The binder covers a mixed surface on its target, a response regulator from Devosia sp. (possibly a single domain of it). A helix presents leucine and tyrosine side chains among charged and polar neighbours, while adjoining loops contribute a glutamate, a threonine and a short stretch around a proline.

Target sequence: MTSTILILQNERLYADYVEQMFVELGFTVGGAFCTAGDAKRWLVDHEPDVAVIDAEVQDGDCIELARRLKARGVPFVVYSTVTPIGKSAHPLLSTGTFLKKPANRAALLASVTGVLDGSQA

Starting minibinder, 68 residues: MLEEIKEVKKKLEEIYYKNPDNPLAREAYSQVKFYSKIIDAEDEEERRAILDFLSFALRYVERFVASQ

Modelled complex:
């Protein structure tokens, strides 16, 4: 069974890198976007099984996107160089698992499979 | 591994200098500068992740910038 992943990263090159990585790991990439707006538009007609999102992208923070993912029951990993770690981070971003850039393939895969397995977070 | 990262960095910088107006070359240069600041990352897995990304960036930029 192939999981569909939504990717949102601040830089086009890094978004494409993460896309290629997950394709090689056996995922279907629903989309790899650089703005929360594009990701939200994609979500109108599609439903991913999991998302990997940056904390902040070209059009601002990802808090509203996280709200939509949570409302749909879509687990997500916050994959970012910005470390809003700890209990003082914004609550909606904190419902996802945080992973700091740069991470190798194994760490990214483990984070994604972890949130897929533990979708009650 | 540090030598491999330095070599990829040099190649990406050369592409940027030849193509300063190209958005992909500019992004790759920015990423090289960022990861160069954290190259002293403490473990081999972090350095491997940096090398993997920069190697991808080099192939990607070579394909879409140099092929023009």
């Amino acid at each position: 069974m192939t999981s569909t992943i939504l990717i949102l990263q601040n830089e086009r090159l890094y978004a494409d890198y993460v896309e290629q990585m997950f394709v090689e790991l056996g995922f279907t990439v629903g989309g790899a976007f650089c703005t929360a707006g594009d990701a939200k538009r994609w979500l109108v007609d599609h439903e991913p099984d999991v998302a990997v999102i940056d904390a902040e992208v070209q059009d601002g923070d990802c808090i509203e996107l996280a709200r939509r993912l949570k409302a749909r029951g879509v687990p997500f990993v916050v994959y970012s160089t910005v470390t809003p770690i700890g209990k003082s981070a914004h609550p909606l971003l904190s419902t996802g698992t945080f992973l700091k850039k740069p991470a190798n393939r194994a760490a990214l895969l483990a984070s994604v499979t972890g949130v897929l397995d533990g979708s009650q977070a | 591994m540090l030598e491999e990262i330095k070599e990829v960095k040099k190649k990406l910088e050369e592409i940027y200098y030849k193509n300063p107006d190209n958005p992909l070359a500019r992004e790759a240069y920015s990423q090289v500068k960022f990861y160069s600041k954290i190259i002293d990352a403490e473990d081999e897995e972090e350095r491997r992740a940096i090398l993997d990304f920069l190697s991808f960036a080099l192939r990607y930029v070579e394909r879409f910038v140099a092929s023009q």

The helical part of the target site runs from Arg12 to Gln20, and the loops supply Glu11, Thr81 and Lys101 to Asn104. The binder meets this surface with its second and third helices. All structures and binding outcomes described here are computed rather than measured. Each mutant is made from the running best, initially the starting design, and its swaps are carried forward only if it improves on that design.

## Mutant 1: F53R and F56Y

The predicted affinity with F53R and F56Y falls far below the running best. The binder's Phe53 originally rests against target Leu13, Tyr14 and Tyr17, and its Phe56 against target Asp16, Tyr17 and Gln20. The mutant cannot be placed reliably. A charge on this hydrophobic patch is a plausible cause, although the swaps are not separated.

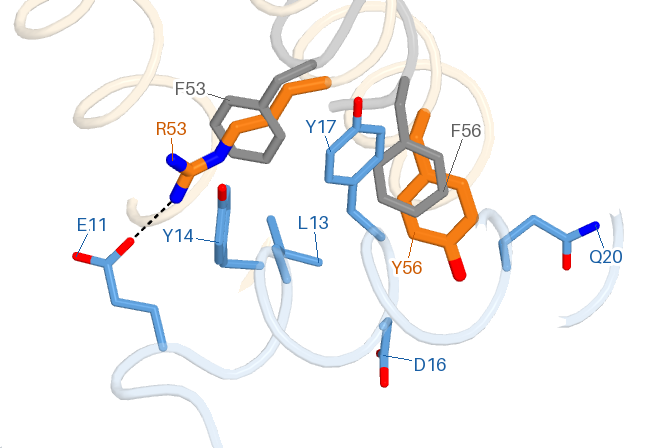
F53R and F56Y, with old side chains gray and new ones orange, near target Leu13, Tyr14, Asp16 and Tyr17 in blue. Here and below, any dashes link polar atoms that lie close in one sampled model; only those that persist from model to model count as bonds in the text.

## Mutant 2: F53V and F56Y

Applied together, F53V and F56Y are predicted to be detrimental to binding. Valine keeps target Tyr14 and Tyr17 but misses Leu13, while the new tyrosine trades target Gln20 for Leu13. New hydrogen bonds from binder Ser30 and Gln31 to target Glu11 apparently do not compensate.

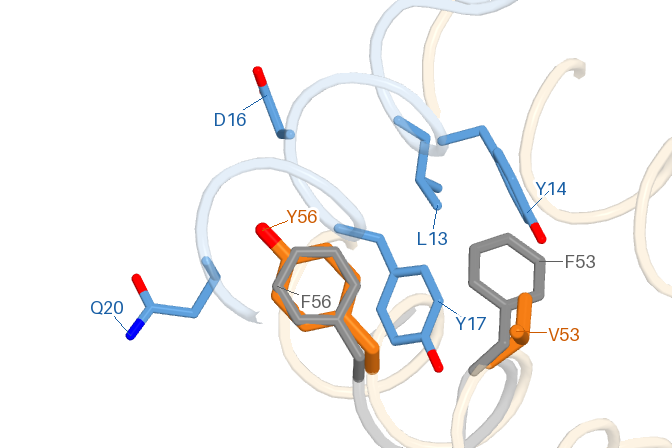
F53V and F56Y beside target Leu13, Tyr14, Tyr17 and Gln20.

## Mutant 3: D52I and F53A

With D52I and F53A installed, the design is expected to be a far inferior binder. Binder Asp52 only grazes target Tyr17, whereas Phe53 lies well within the interface. Losing the ring is the likelier cause, but there is no dependable model of the complex to confirm it.

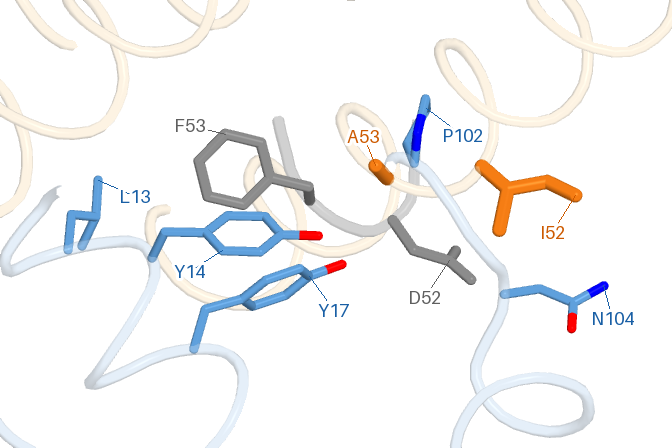
D52I and F53A near target Leu13, Tyr14 and Tyr17.

## Mutant 4: E27N and F34I

E27N with F34I destabilizes the modelled complex. In helix 2, binder Glu27 hydrogen bonds to the backbone of target Arg12 and Leu13; the shorter, neutral asparagine bonds to target Glu11 instead. Isoleucine also loses the contact between binder Phe34 and target Thr81, so either swap may contribute.

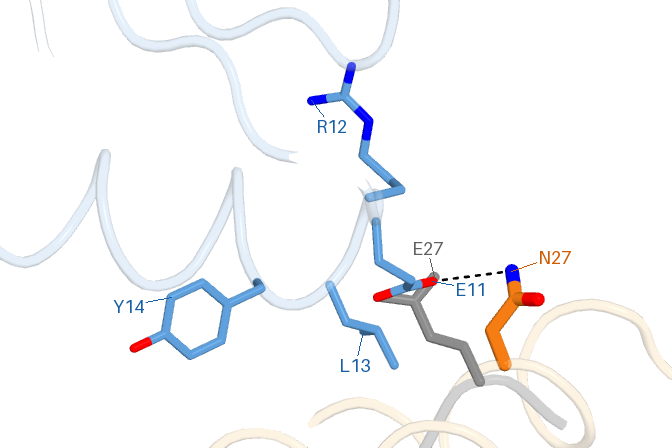
E27N beside target Glu11, Arg12 and Leu13.

## Mutant 5: Y60K and R63A

Computed affinity improves with Y60K and R63A, and both swaps enter the running best. In helix 3, lysine keeps the tyrosine's contact with target Leu13 but not its hydrogen bond to target Asp16. Binder position 63 makes no lasting contact before or after, so the contacts do not explain the gain.

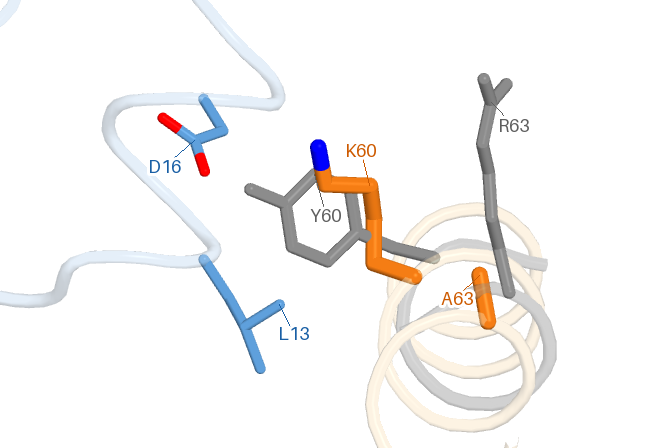
Y60K and R63A with target Leu13 and Asp16.

## Mutant 6: F53L

On its own, F53L is predicted to harm binding. Like valine, leucine retains target Tyr14 and Tyr17 but loses Leu13, and new hydrogen bonds from binder Gln31 and Asp52 do not make up the difference. The phenyl ring probably spans this patch better than a smaller aliphatic group can.

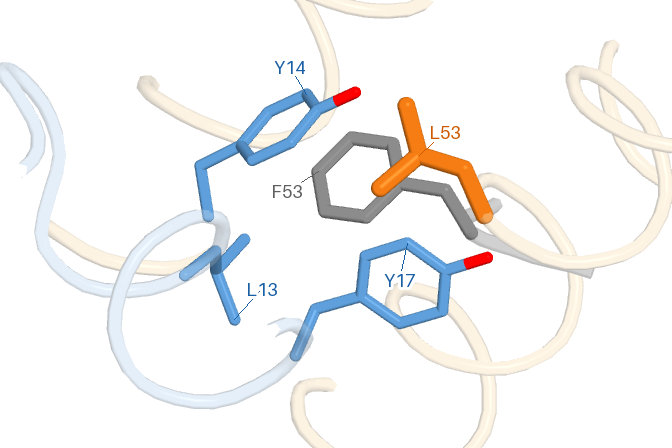
F53L beside target Leu13, Tyr14 and Tyr17.

## Mutant 7: Q31L and I50L

Carrying Q31L and I50L, the design is expected to be a superior binder and becomes the running best. Binder Gln31 only brushes target Glu11 and Tyr14, whereas leucine settles against Glu11 and Leu13, plausibly extending the nonpolar contact. Binder Leu50 touches target Pro102 less than isoleucine does, while binder Tyr35 gains target Tyr14, Thr81 and Lys101. Neither swap can be credited alone.

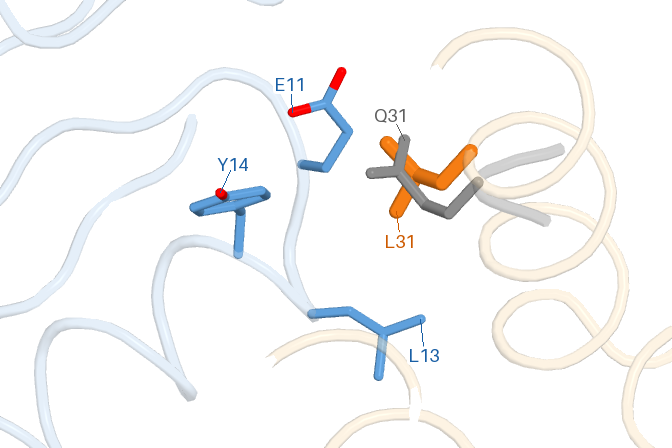
Q31L beside target Glu11, Leu13 and Tyr14.

## Mutant 8: L31F and D52S

L31F and D52S together make the predicted complex less stable. The bulkier phenylalanine leaves target Glu11 and Leu13 for Tyr14, which binder Tyr35 loses, suggesting that the rings compete. Serine hydrogen bonds to target Tyr17, but a salt bridge that the running best now forms between binder Lys60 and target Asp16 disappears.

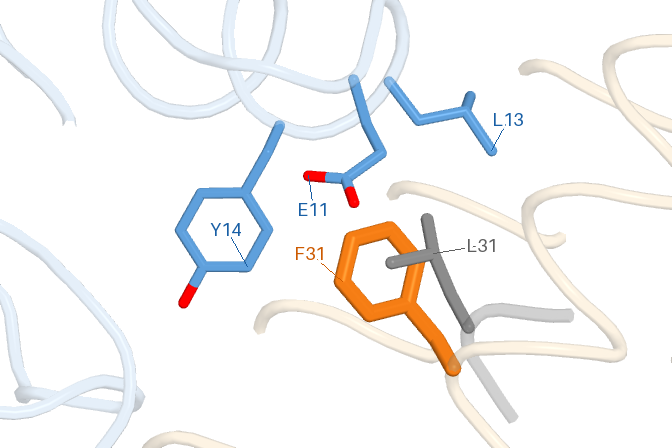
L31F beside target Glu11, Leu13 and Tyr14.

## Mutant 9: E27I and V61Y

Predicted affinity declines steeply with E27I and V61Y. Isoleucine still touches target Leu13, but its side chain cannot accept the backbone hydrogen bonds that glutamate does. Tyrosine loses the valine's contact with that same leucine, as do binder Leu24 and Leu31, suggesting a general loosening around it.

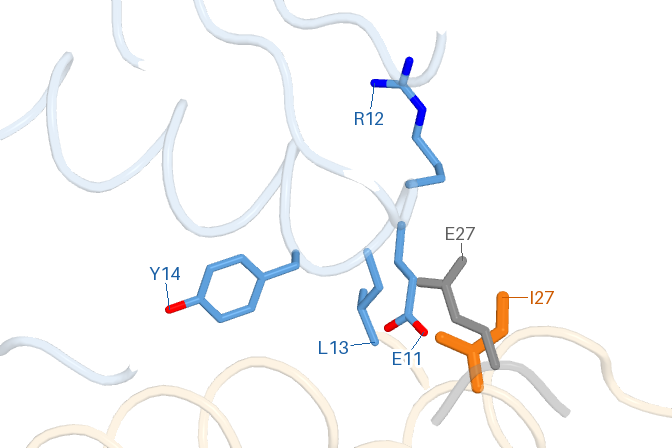
E27I beside target Glu11, Arg12 and Leu13.

## Mutant 10: L50K

Applied to this binder, L50K is predicted to impair binding. The light contact with target Pro102 vanishes, binder Tyr35 loses target Thr81 and Lys101, and binder Ile38 also leaves Thr81. A hydrophobic residue here in helix 3 may help hold helix 2 against the target's loops.

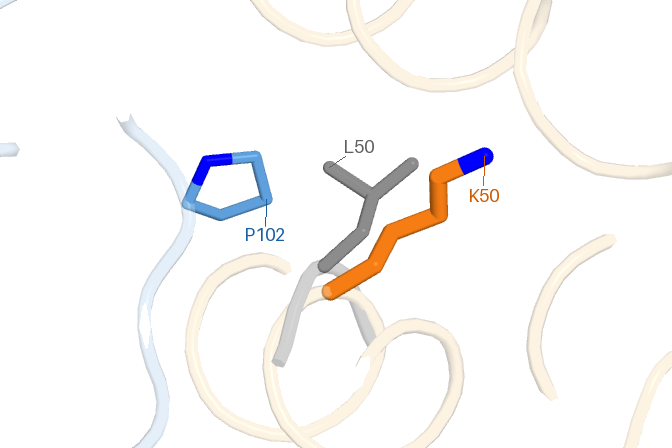
L50K near target Pro102.

## Mutant 11: L31R and A49S

With L31R and A49S in place, a much poorer binder is expected. Arginine forms a salt bridge with target Glu11 but gives up Leu13, and binder Glu27 now lies near the like charge of Glu11. Serine loses the alanine's close fit against target Pro102, Ala103 and Asn104. The new ion pair seems unable to repay the lost packing.

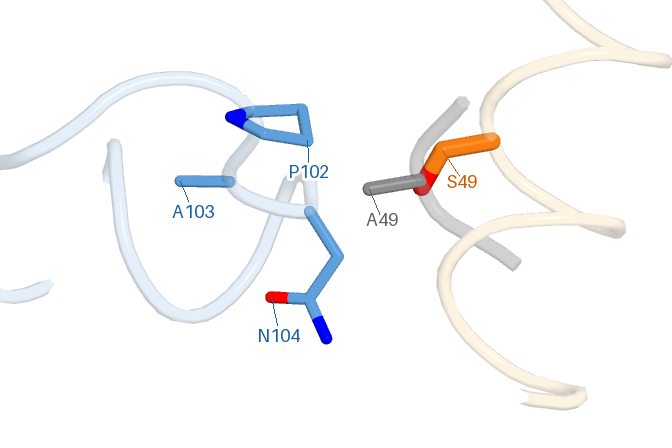
A49S beside target Pro102, Ala103 and Asn104.

## Mutant 12: F56L

F56L strongly destabilizes the computed complex. Leucine reaches target Tyr17 and Gln20 but not Asp16, which also loses its salt bridge to binder Lys60. Since this swap stands alone, it suggests that the position needs the breadth of a ring as well as hydrophobicity.

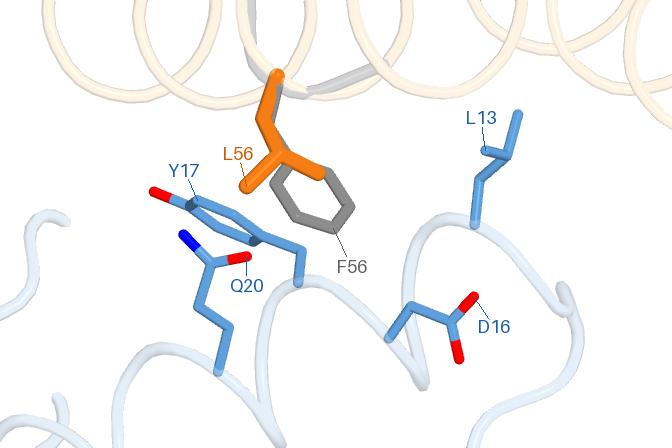
F56L beside target Asp16, Tyr17 and Gln20.

## Mutant 13: F34L and E45I

Predicted affinity with F34L and E45I shows no real departure from the running best. Leucine touches target Thr81 more lightly than phenylalanine, and binder position 45 only skims target Asn104 with either side chain. Both positions appear tolerant, unless opposing effects cancel.

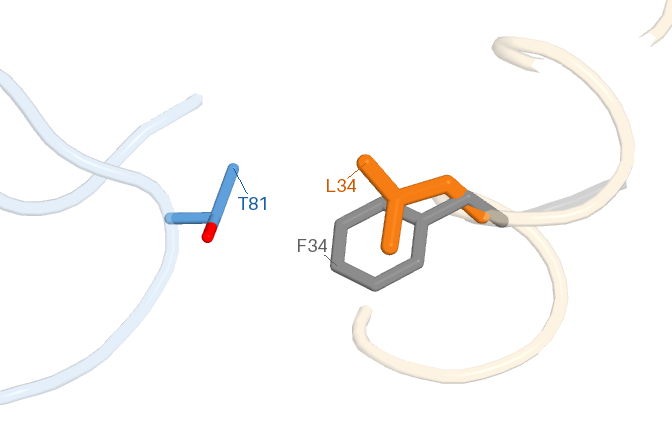
F34L near target Thr81.

## Mutant 14: L24Y and Y35F

In combination, L24Y and Y35F are predicted to be detrimental. Tyrosine at binder position 24 sits more loosely on target Arg12 and Leu13 than leucine does. Binder Phe35, lacking the hydroxyl, keeps target Tyr14, Lys101 and Pro102 but loses Thr81. Either change in helix 2 could account for the decline.

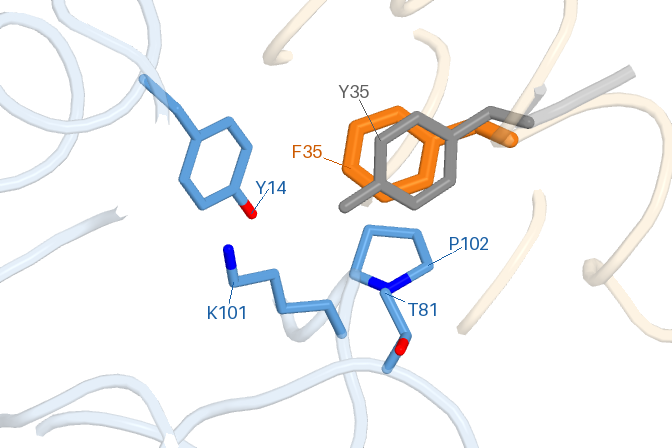
Y35F among target Tyr14, Thr81, Lys101 and Pro102.

## Mutant 15: A28R and F53A

With A28R and F53A installed, the design is expected to bind far more weakly. Binder Ala28 lies just within reach of target Leu13, and the mutant has no trustworthy bound arrangement. This echoes the earlier mutant containing F53A, although the bulky arginine may add its own penalty.

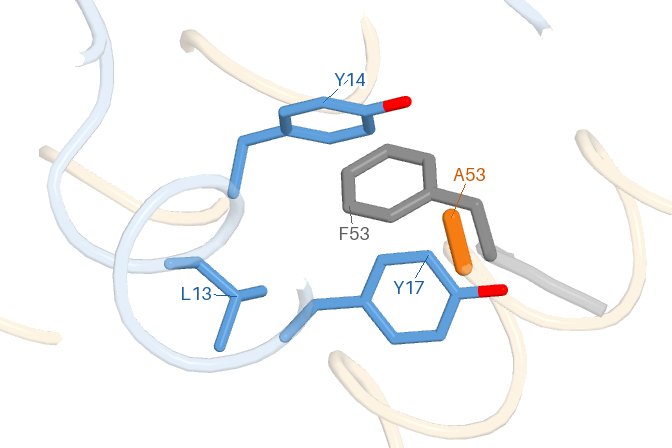
F53A near target Leu13, Tyr14 and Tyr17.

## Mutant 16: F34M and F56L

F34M with F56L greatly destabilizes the modelled complex. The binder shifts, with methionine meeting target Lys101 and Pro102 instead of Thr81, and leucine keeping only a glancing contact with target Gln20. F56L is already costly alone, so it may be sufficient to explain the result.

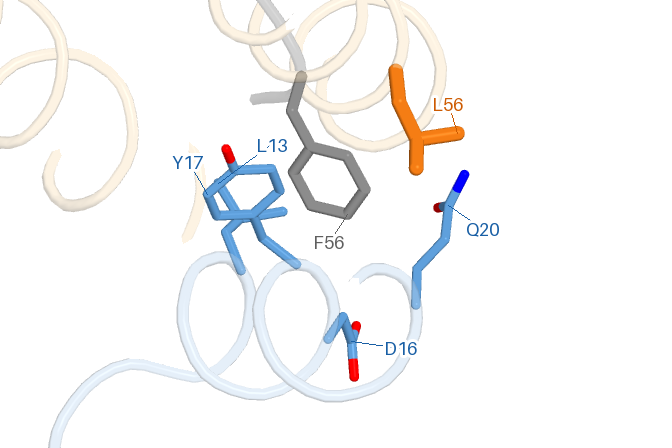
F56L near target Leu13, Asp16, Tyr17 and Gln20.

## Mutant 17: Y35L and A49Q

Computed affinity drops sharply with Y35L and A49Q. Glutamine preserves the alanine's contacts with target Pro102 to Asn104, but leucine loses the tyrosine's hold on target Tyr14, Thr81, Lys101 and Pro102. Binder Phe34 and Ile38 also leave Thr81. The contacts point to the missing ring, though crowding by glutamine is not excluded.

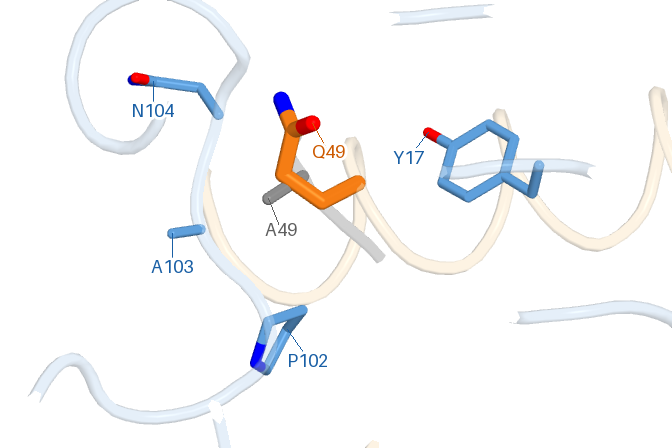
A49Q beside target Tyr17, Pro102, Ala103 and Asn104.

## Mutant 18: E42M

Applied to this binder, E42M is predicted to be beneficial, and it joins the running best. Glu42, in a binder loop, has no persistent target contact, whereas methionine lies against target Pro102. Its flexible, nonpolar chain probably suits the proline ring. Binder Tyr35 meanwhile exchanges its packing on target Tyr14, Thr81 and Lys101 for a hydrogen bond to Tyr14.

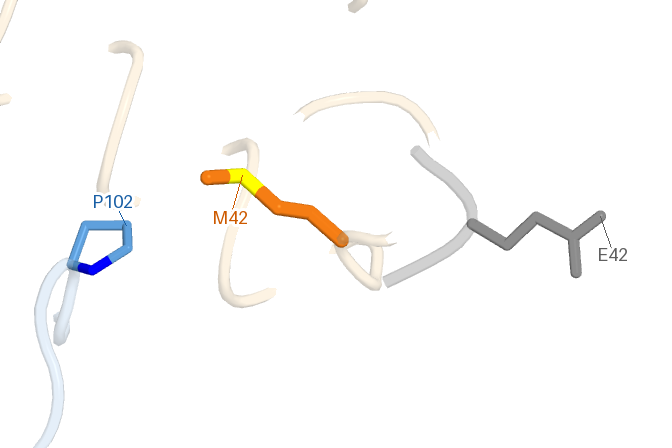
E42M near target Pro102, with the old binder laid onto the new pose.

## Mutant 19: L24F and F53L

Bearing L24F and F53L, the design is expected to be a markedly inferior binder. Phenylalanine keeps target Arg12, and leucine keeps target Tyr14 and Tyr17, but both positions lose target Leu13, as does binder Ala57. The hydrogen bond from binder Tyr35 also goes. Uncovering Leu13 is again a likely contributor.

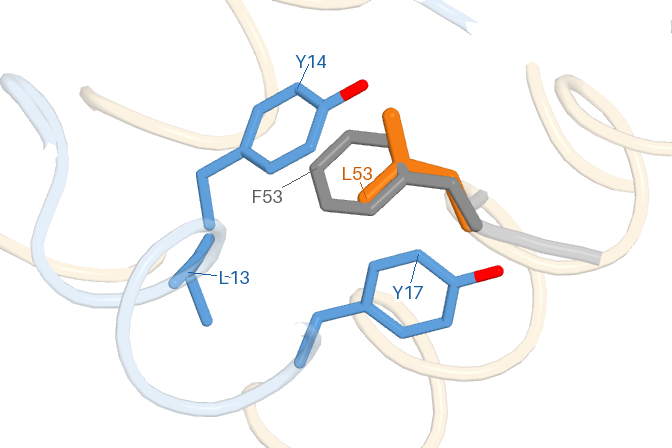
F53L beside target Leu13, Tyr14 and Tyr17.

## What the target favors

The best design overall is mutant 18, which carries Q31L, E42M, I50L, Y60K and A63 in place of Arg63. It is predicted to bind far better than the start, through a confidently modelled interface.

Final sequence: MLEEIKEVKKKLEEIYYKNPDNPLAREAYSLVKFYSKIIDAMDEEERRALLDFLSFALRKVEAFVASQ

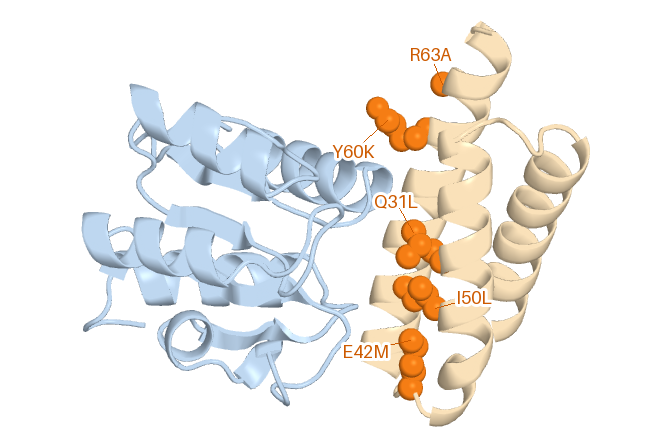
The final complex, with the target pale blue, the binder pale orange and side chains that differ from the start as orange spheres.

The predictions chiefly favor aromatic rings against the target helix. Binder Phe53 spans target Leu13, Tyr14 and Tyr17, binder Phe56 covers target Asp16, Tyr17 and Gln20, and even leucine is a poorer substitute at either position. On the less direct evidence of paired swaps, they also favor the binder's Glu27 for hydrogen bonds to the target backbone, its leucines at 24 and 31 near the start of the target helix, its Tyr35 between target Tyr14 and Pro102, and its Lys60 opposite target Asp16.

Around target Pro102, the predictions favor nonpolar binder side chains: methionine at 42, leucine at 50 and probably a small alanine at 49. Binder positions 34 and 45 appear to allow more freedom. The changes to avoid, on these predictions, are shrinking the rings at binder positions 35, 53 and 56, placing positive charge at 31, 50 or 53, and giving up coverage of target Leu13 in exchange for a new polar contact.